Q: The target is a STAS domain-containing protein: MTAAVVLAPVLDLRAAEPLKGELLAARGQALTLDGSAVERLGGLCLQLLLSAIRTWRADGQVLTFVNASEALTTQWSAFGASPSDLSAQDAPQ

The starting binder is a nanobody: QVQLQESGGGSVQPGGSLTLSCAASGYTDSIYVMGWFRQAPGKENEGVAAIFRTGGFTTYADSVKGRFTISRDNAKDTVYLRMNSLKPEDTAIYYCASASRGIAIPDAFDYWGQGTQVTVSS

Where do they meet?

A: Mainly along the target's N-terminal stretch, M1 to V6, with a helix (E22, A25, A26) and neighbouring strands (D34, V66) alongside. The binder's CDR2, CDR3 and framework all take part. Numbering is sequential along each chain and follows no antibody scheme. All structures and outcomes here are computed predictions, untested by experiment.

Q: What does A to F at binder position 104 do in the first round?

A: The modelled interface deteriorates sharply. A104, in CDR3, forms a backbone-to-backbone hydrogen bond with target A4, and with phenylalanine no reliable pose emerges. The ring may be too bulky to let the backbones pair.

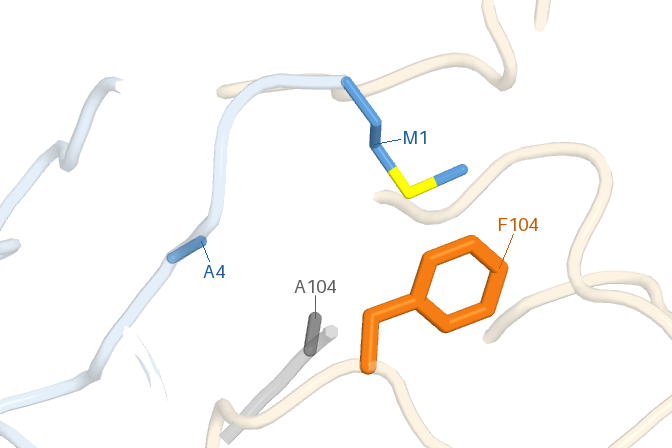
A to F at position 104 near target M1 and A4, with the old side chain gray, the new one orange and target residues blue. Here and below, any dashes link polar atoms that lie close in one sampled model; the text goes by what most predictions agree on, which may be fewer bonds.

Q: And A to V at position 50?

A: It is predicted to be deleterious. A50, in CDR2, rests against target M1, and the variant cannot be placed with confidence. Space around the methionine is probably tight.

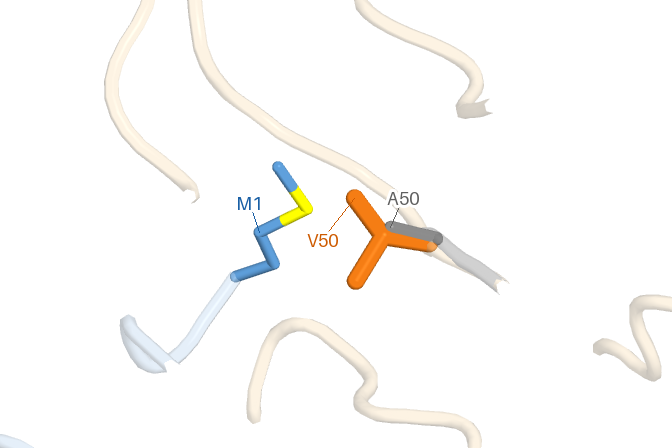
A to V at position 50, overlaid on the earlier pose, beside target M1.

Q: What about T to A at position 59 with I to W at position 103?

A: The pair is predicted to be strongly deleterious. Binder T59 touches target M1 and A4 and hydrogen-bonds to the T2 backbone, while binder I103 meets target V5 and E22. The variant's pose is uncertain, and either the missing hydroxyl or the added bulk could be responsible.

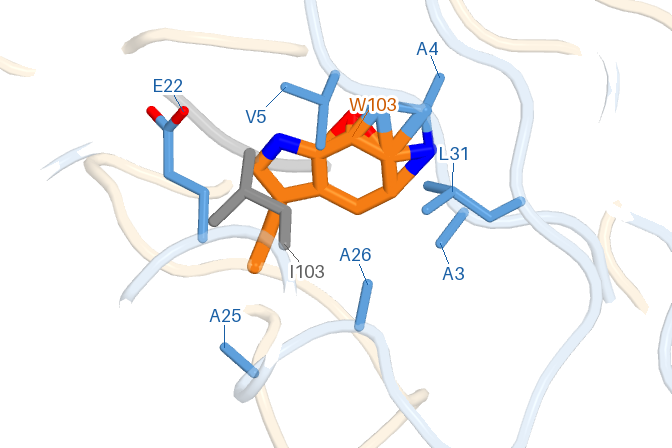
I to W at position 103, with target residues including V5, E22 and A25.

Q: How about G to N at position 102 with I to V at position 103?

A: The modelled interface improves, and both mutations enter the working design. G102 only grazes the target, whereas asparagine hydrogen-bonds to the backbone of target V6. The smaller V103 retains target V5, though not E22 in this model. An amide suits an exposed strand backbone, but neither mutation can be credited alone.

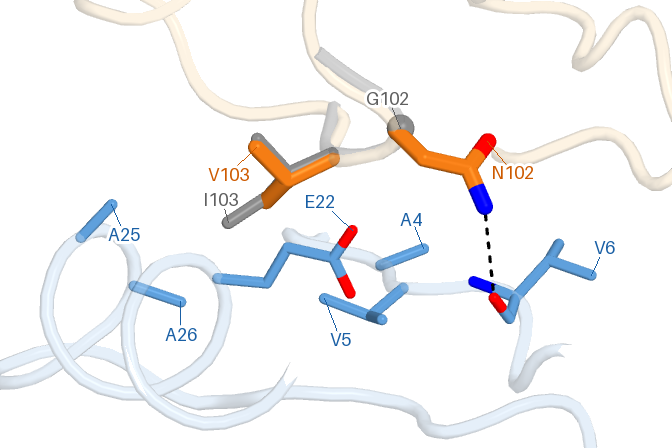
G to N at position 102 and I to V at position 103, near target V5, V6 and E22.

Q: What follows from F to Y at position 52 with N to S at position 102?

A: The modelled interface deteriorates badly. Binder F52 covers target A4, V5 and V6, and N102 bonds to that strand. No dependable pose remains, so the effects of a more polar ring and a shorter side chain cannot be separated.

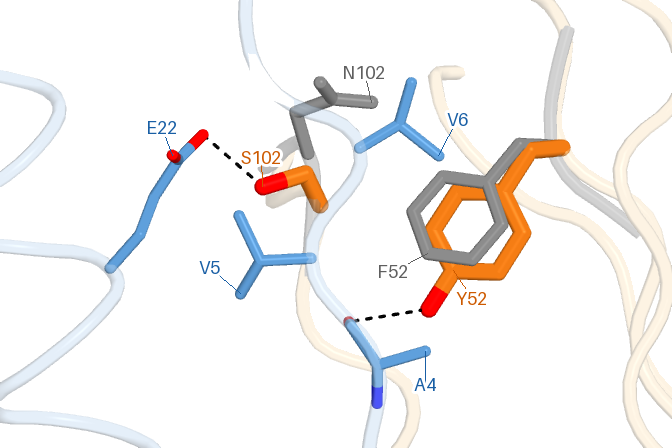
F to Y at position 52 and N to S at position 102, near target A4, V5, V6 and E22.

Q: And I to R at position 105?

A: This is predicted to be highly deleterious. Isoleucine sits against target A3, A25 and A26. Arginine keeps the latter two and hydrogen-bonds to the A25 backbone, but loses A3. A long, charged side chain seems poorly suited to this alanine patch.

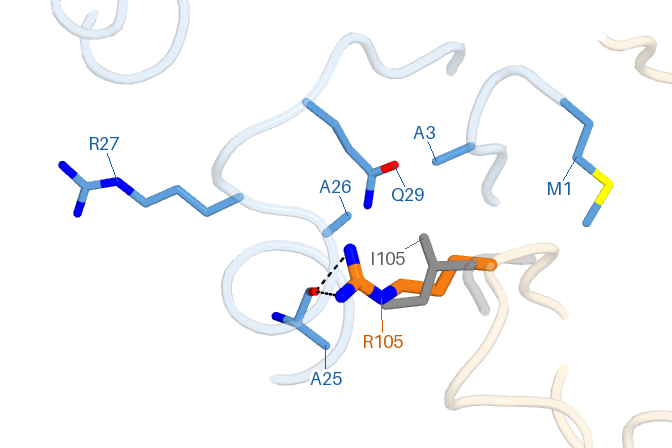
I to R at position 105, with target residues including A3, A25 and A26.

Q: How does F to L at position 109 fare?

A: The modelled interface deteriorates greatly. The CDR3 phenylalanine lies against target M1, while leucine makes no lasting contact, probably for lack of reach. Binder T54 gains target V6, but binder T59 loses target A4.

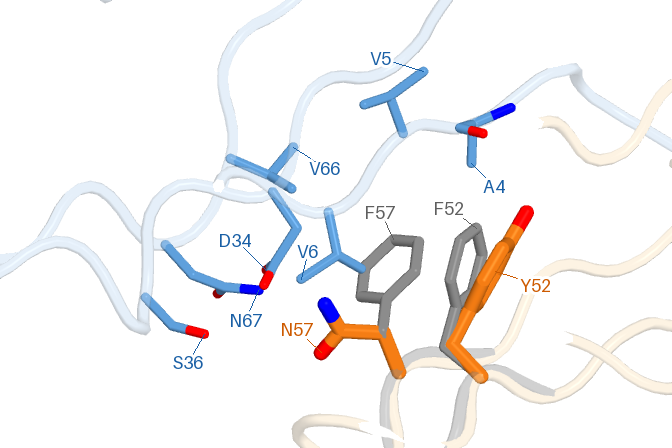
F to Y at position 52 and F to N at position 57, overlaid on the earlier pose, near target A4, V6, D34 and V66.

Q: The round just before that one pairs F to Y at position 52 with F to N at position 57. How does it compare?

A: It too is predicted to be strongly deleterious. Binder F57 spans target A4, V6, D34 and V66, next to F52, and the variant has no trustworthy pose. Like the shortening at position 109, making both positions more polar plausibly removes hydrophobic cover.

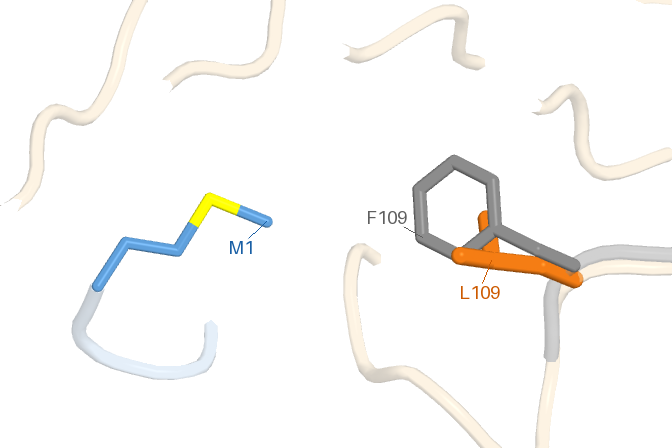
F to L at position 109, beside target M1.

Q: What does the round with F to L at position 57 give?

A: It is predicted to be about neutral, so the working design keeps F57. Leucine touches only target D34, and binder F52 and T59 lose target V5 and A4 respectively. Binder N102 now leans on target V6 and bonds to it through its backbone instead of its side chain, which may compensate.

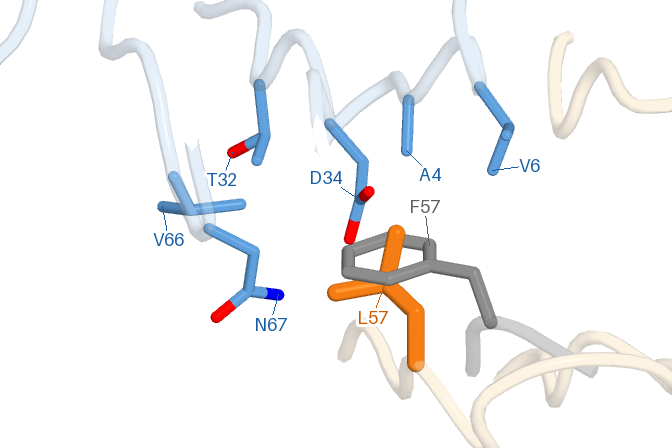
F to L at position 57, with target residues including A4, V6, D34 and V66.

Q: And I to V at position 105?

A: The mutation is predicted to be beneficial and joins the working design. Valine touches the same target A3, A25 and A26, so the contacts do not explain the gain. A shorter nonpolar side chain may simply fit more comfortably.

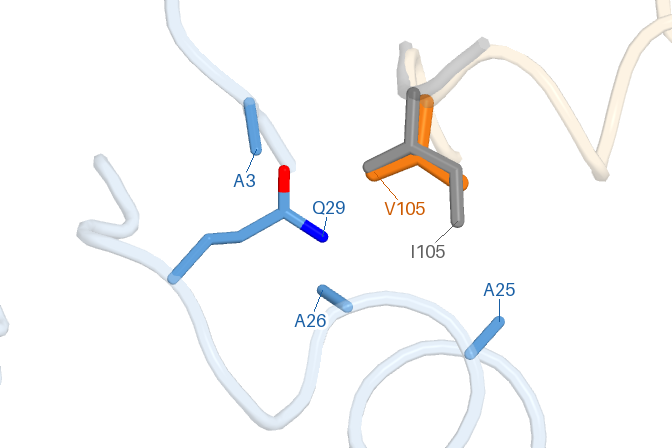
I to V at position 105, near target A3, A25, A26 and Q29.

Q: What about F to Y at position 52 alone?

A: The modelled interface deteriorates severely. Tyrosine keeps target A4 and V6 and hydrogen-bonds to the A4 backbone, but loses V5. Binder Y60 also loses its backbone bond with target T2. Accommodating the hydroxyl appears to disturb the fit along the strand.

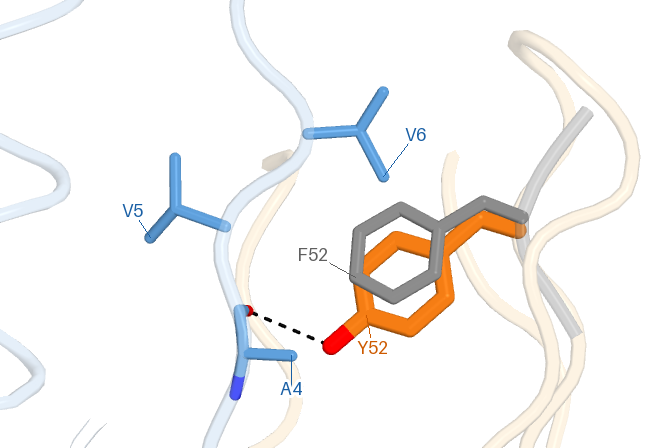
F to Y at position 52, beside target A4, V5 and V6.

Q: And N to V at position 102?

A: It is predicted to be very deleterious. The hydrogen bond to the backbone of target V6 gives way to simple packing on that residue, suggesting that nonpolar contact is a poor substitute here.

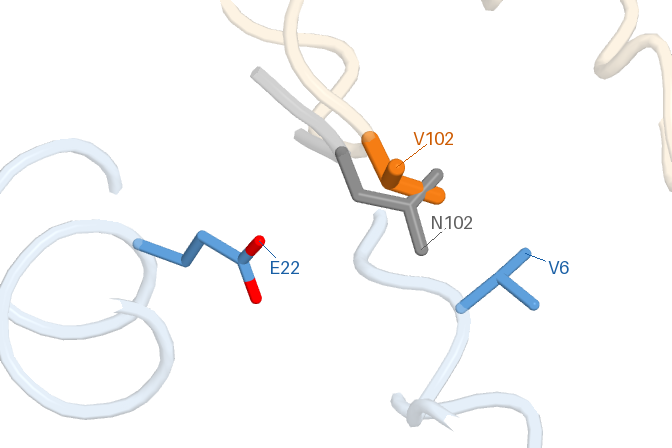
N to V at position 102, near target V6 and E22.

Q: What does R to L at position 53 do?

A: The modelled interface is essentially unchanged, and R53 stays. Neither side chain consistently touches the target, which probably explains the tolerance, although binder T59 loses contact with target M1.

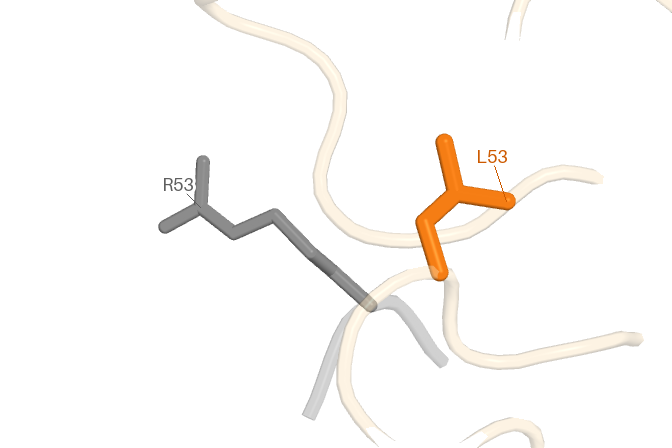
R to L at position 53, with no target residue close enough to draw.

Q: How do F to Y at position 52 and F to N at position 57 fare now that the working design has V105?

A: Again the modelled interface deteriorates steeply. Both phenylalanines over the target strands are replaced, and no convincing pose results. Y52 is damaging by itself, so the share due to N57 is unknown.

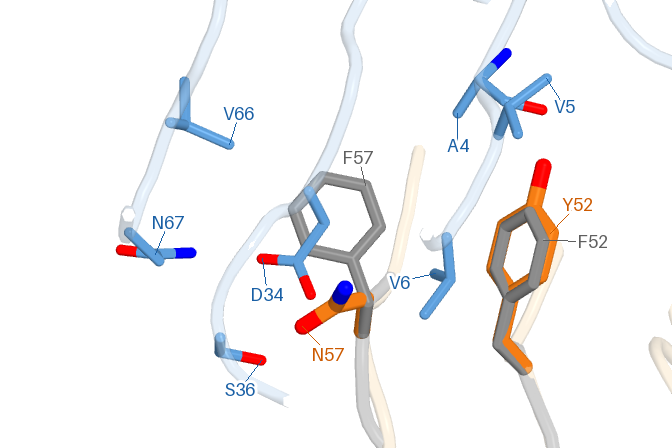
F to Y at position 52 and F to N at position 57, superimposed on the earlier pose, near target A4, V5, V6 and D34.

Q: And N to I at position 102?

A: That is predicted to be strongly deleterious. Isoleucine touches target E22 instead of bonding to the V6 backbone. Binder V103 loses target E22, which it reaches in the current working design, and V105 loses target A25. As with valine, a branched nonpolar side chain seems ill suited here.

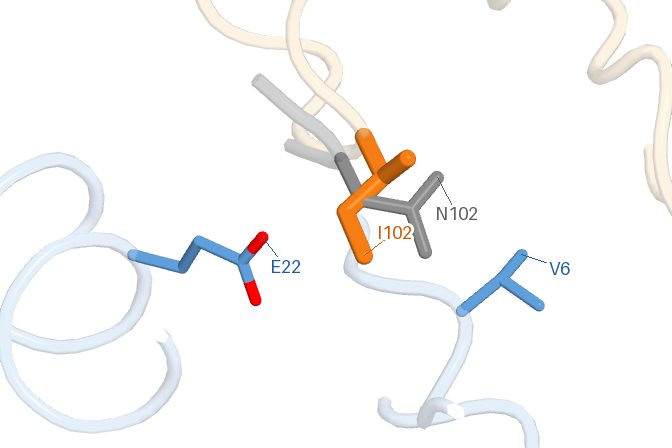
N to I at position 102, near target V6 and E22.

Q: What happens with G to T at position 55?

A: The modelled interface improves, and T55 is carried forward. The CDR2 glycine has no stable contact, whereas threonine rests on target V6 and hydrogen-bonds to target D34. Its methyl and hydroxyl plausibly suit this junction of nonpolar and acidic surfaces. Binder F57 gives up its own contact with V6.

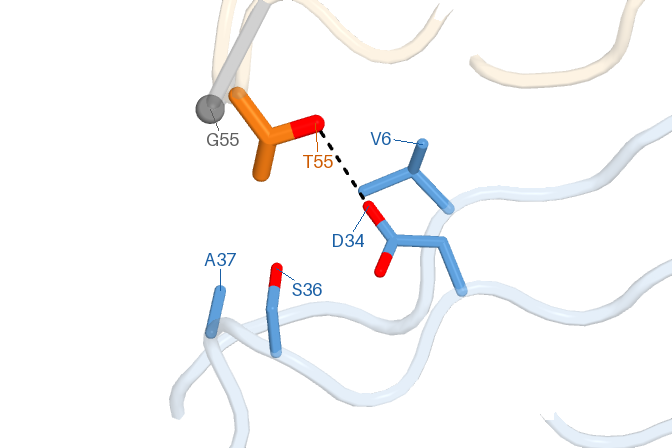
G to T at position 55, near target V6, D34, S36 and A37.

Q: And F to V at position 52?

A: This round's mutation is predicted to be highly deleterious. Without the ring across target A4, V5 and V6, the binder cannot be positioned reliably. Valine is probably too small to span them.

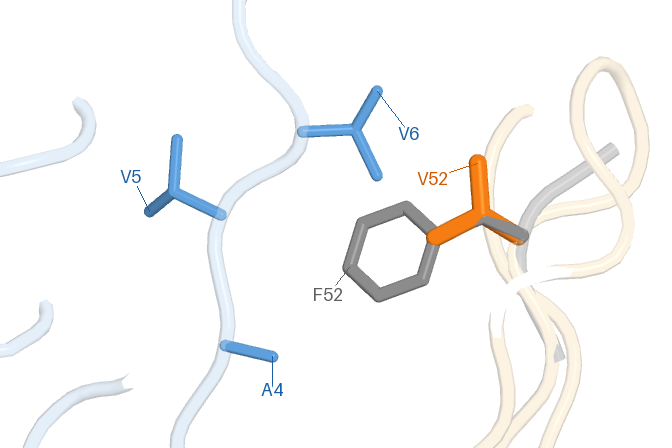
F to V at position 52, overlaid on the earlier pose, beside target A4, V5 and V6.

Q: What about F to W at position 57 with R to I at position 101?

A: The modelled interface deteriorates markedly. F57 now touches target A4, T32, D34 and V66. Tryptophan trades V66 for V6 and hydrogen-bonds to D34, while binder T55 loses its bond there, hinting at competition. R101 only brushes target G21 and A25, and isoleucine only A25; binder V105 gains target Q29. Neither mutation can be blamed alone.

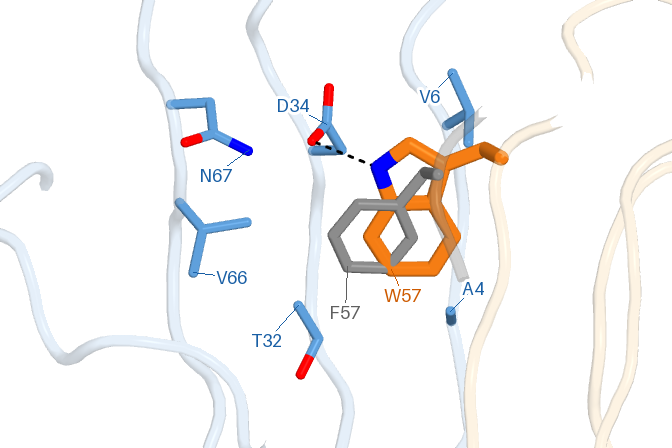
F to W at position 57, with target residues including V6, T32, D34 and V66.

Q: Which design is best overall?

A: The one carrying T55, N102, V103 and V105, whose interface is confidently modelled and greatly improved over the start: QVQLQESGGGSVQPGGSLTLSCAASGYTDSIYVMGWFRQAPGKENEGVAAIFRTTGFTTYADSVKGRFTISRDNAKDTVYLRMNSLKPEDTAIYYCASASRNVAVPDAFDYWGQGTQVTVSS

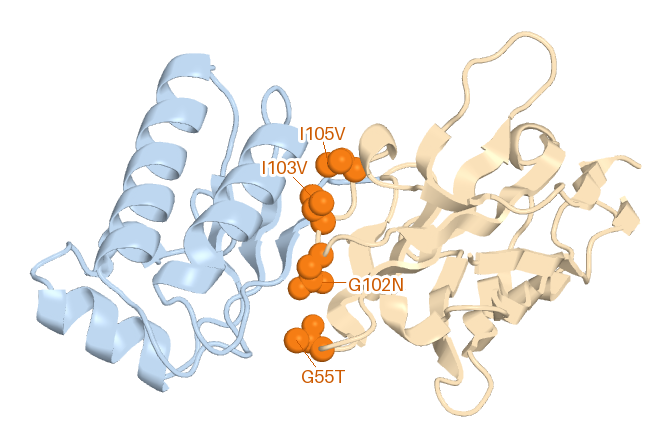
The final complex, with the target pale blue, the binder pale orange and side chains that differ from the start as orange spheres.

Q: What does this target want from a binder?

A: The predictions favor enclosing target M1 with binder F37, a small A50, T59 and an aromatic F109, while binder G47, Y60 and a small A104 pair with the target backbone. They favor phenylalanine at 52 across the strand, asparagine at 102 for the backbone of target V6, threonine at 55 for target V6 and D34, and compact valines at 103 and 105 toward the helix. Position 57 accepts phenylalanine or leucine. They disfavor added bulk at 50 or 104, tyrosine or valine at 52, branched nonpolar residues at 102, arginine at 105 and leucine at 109.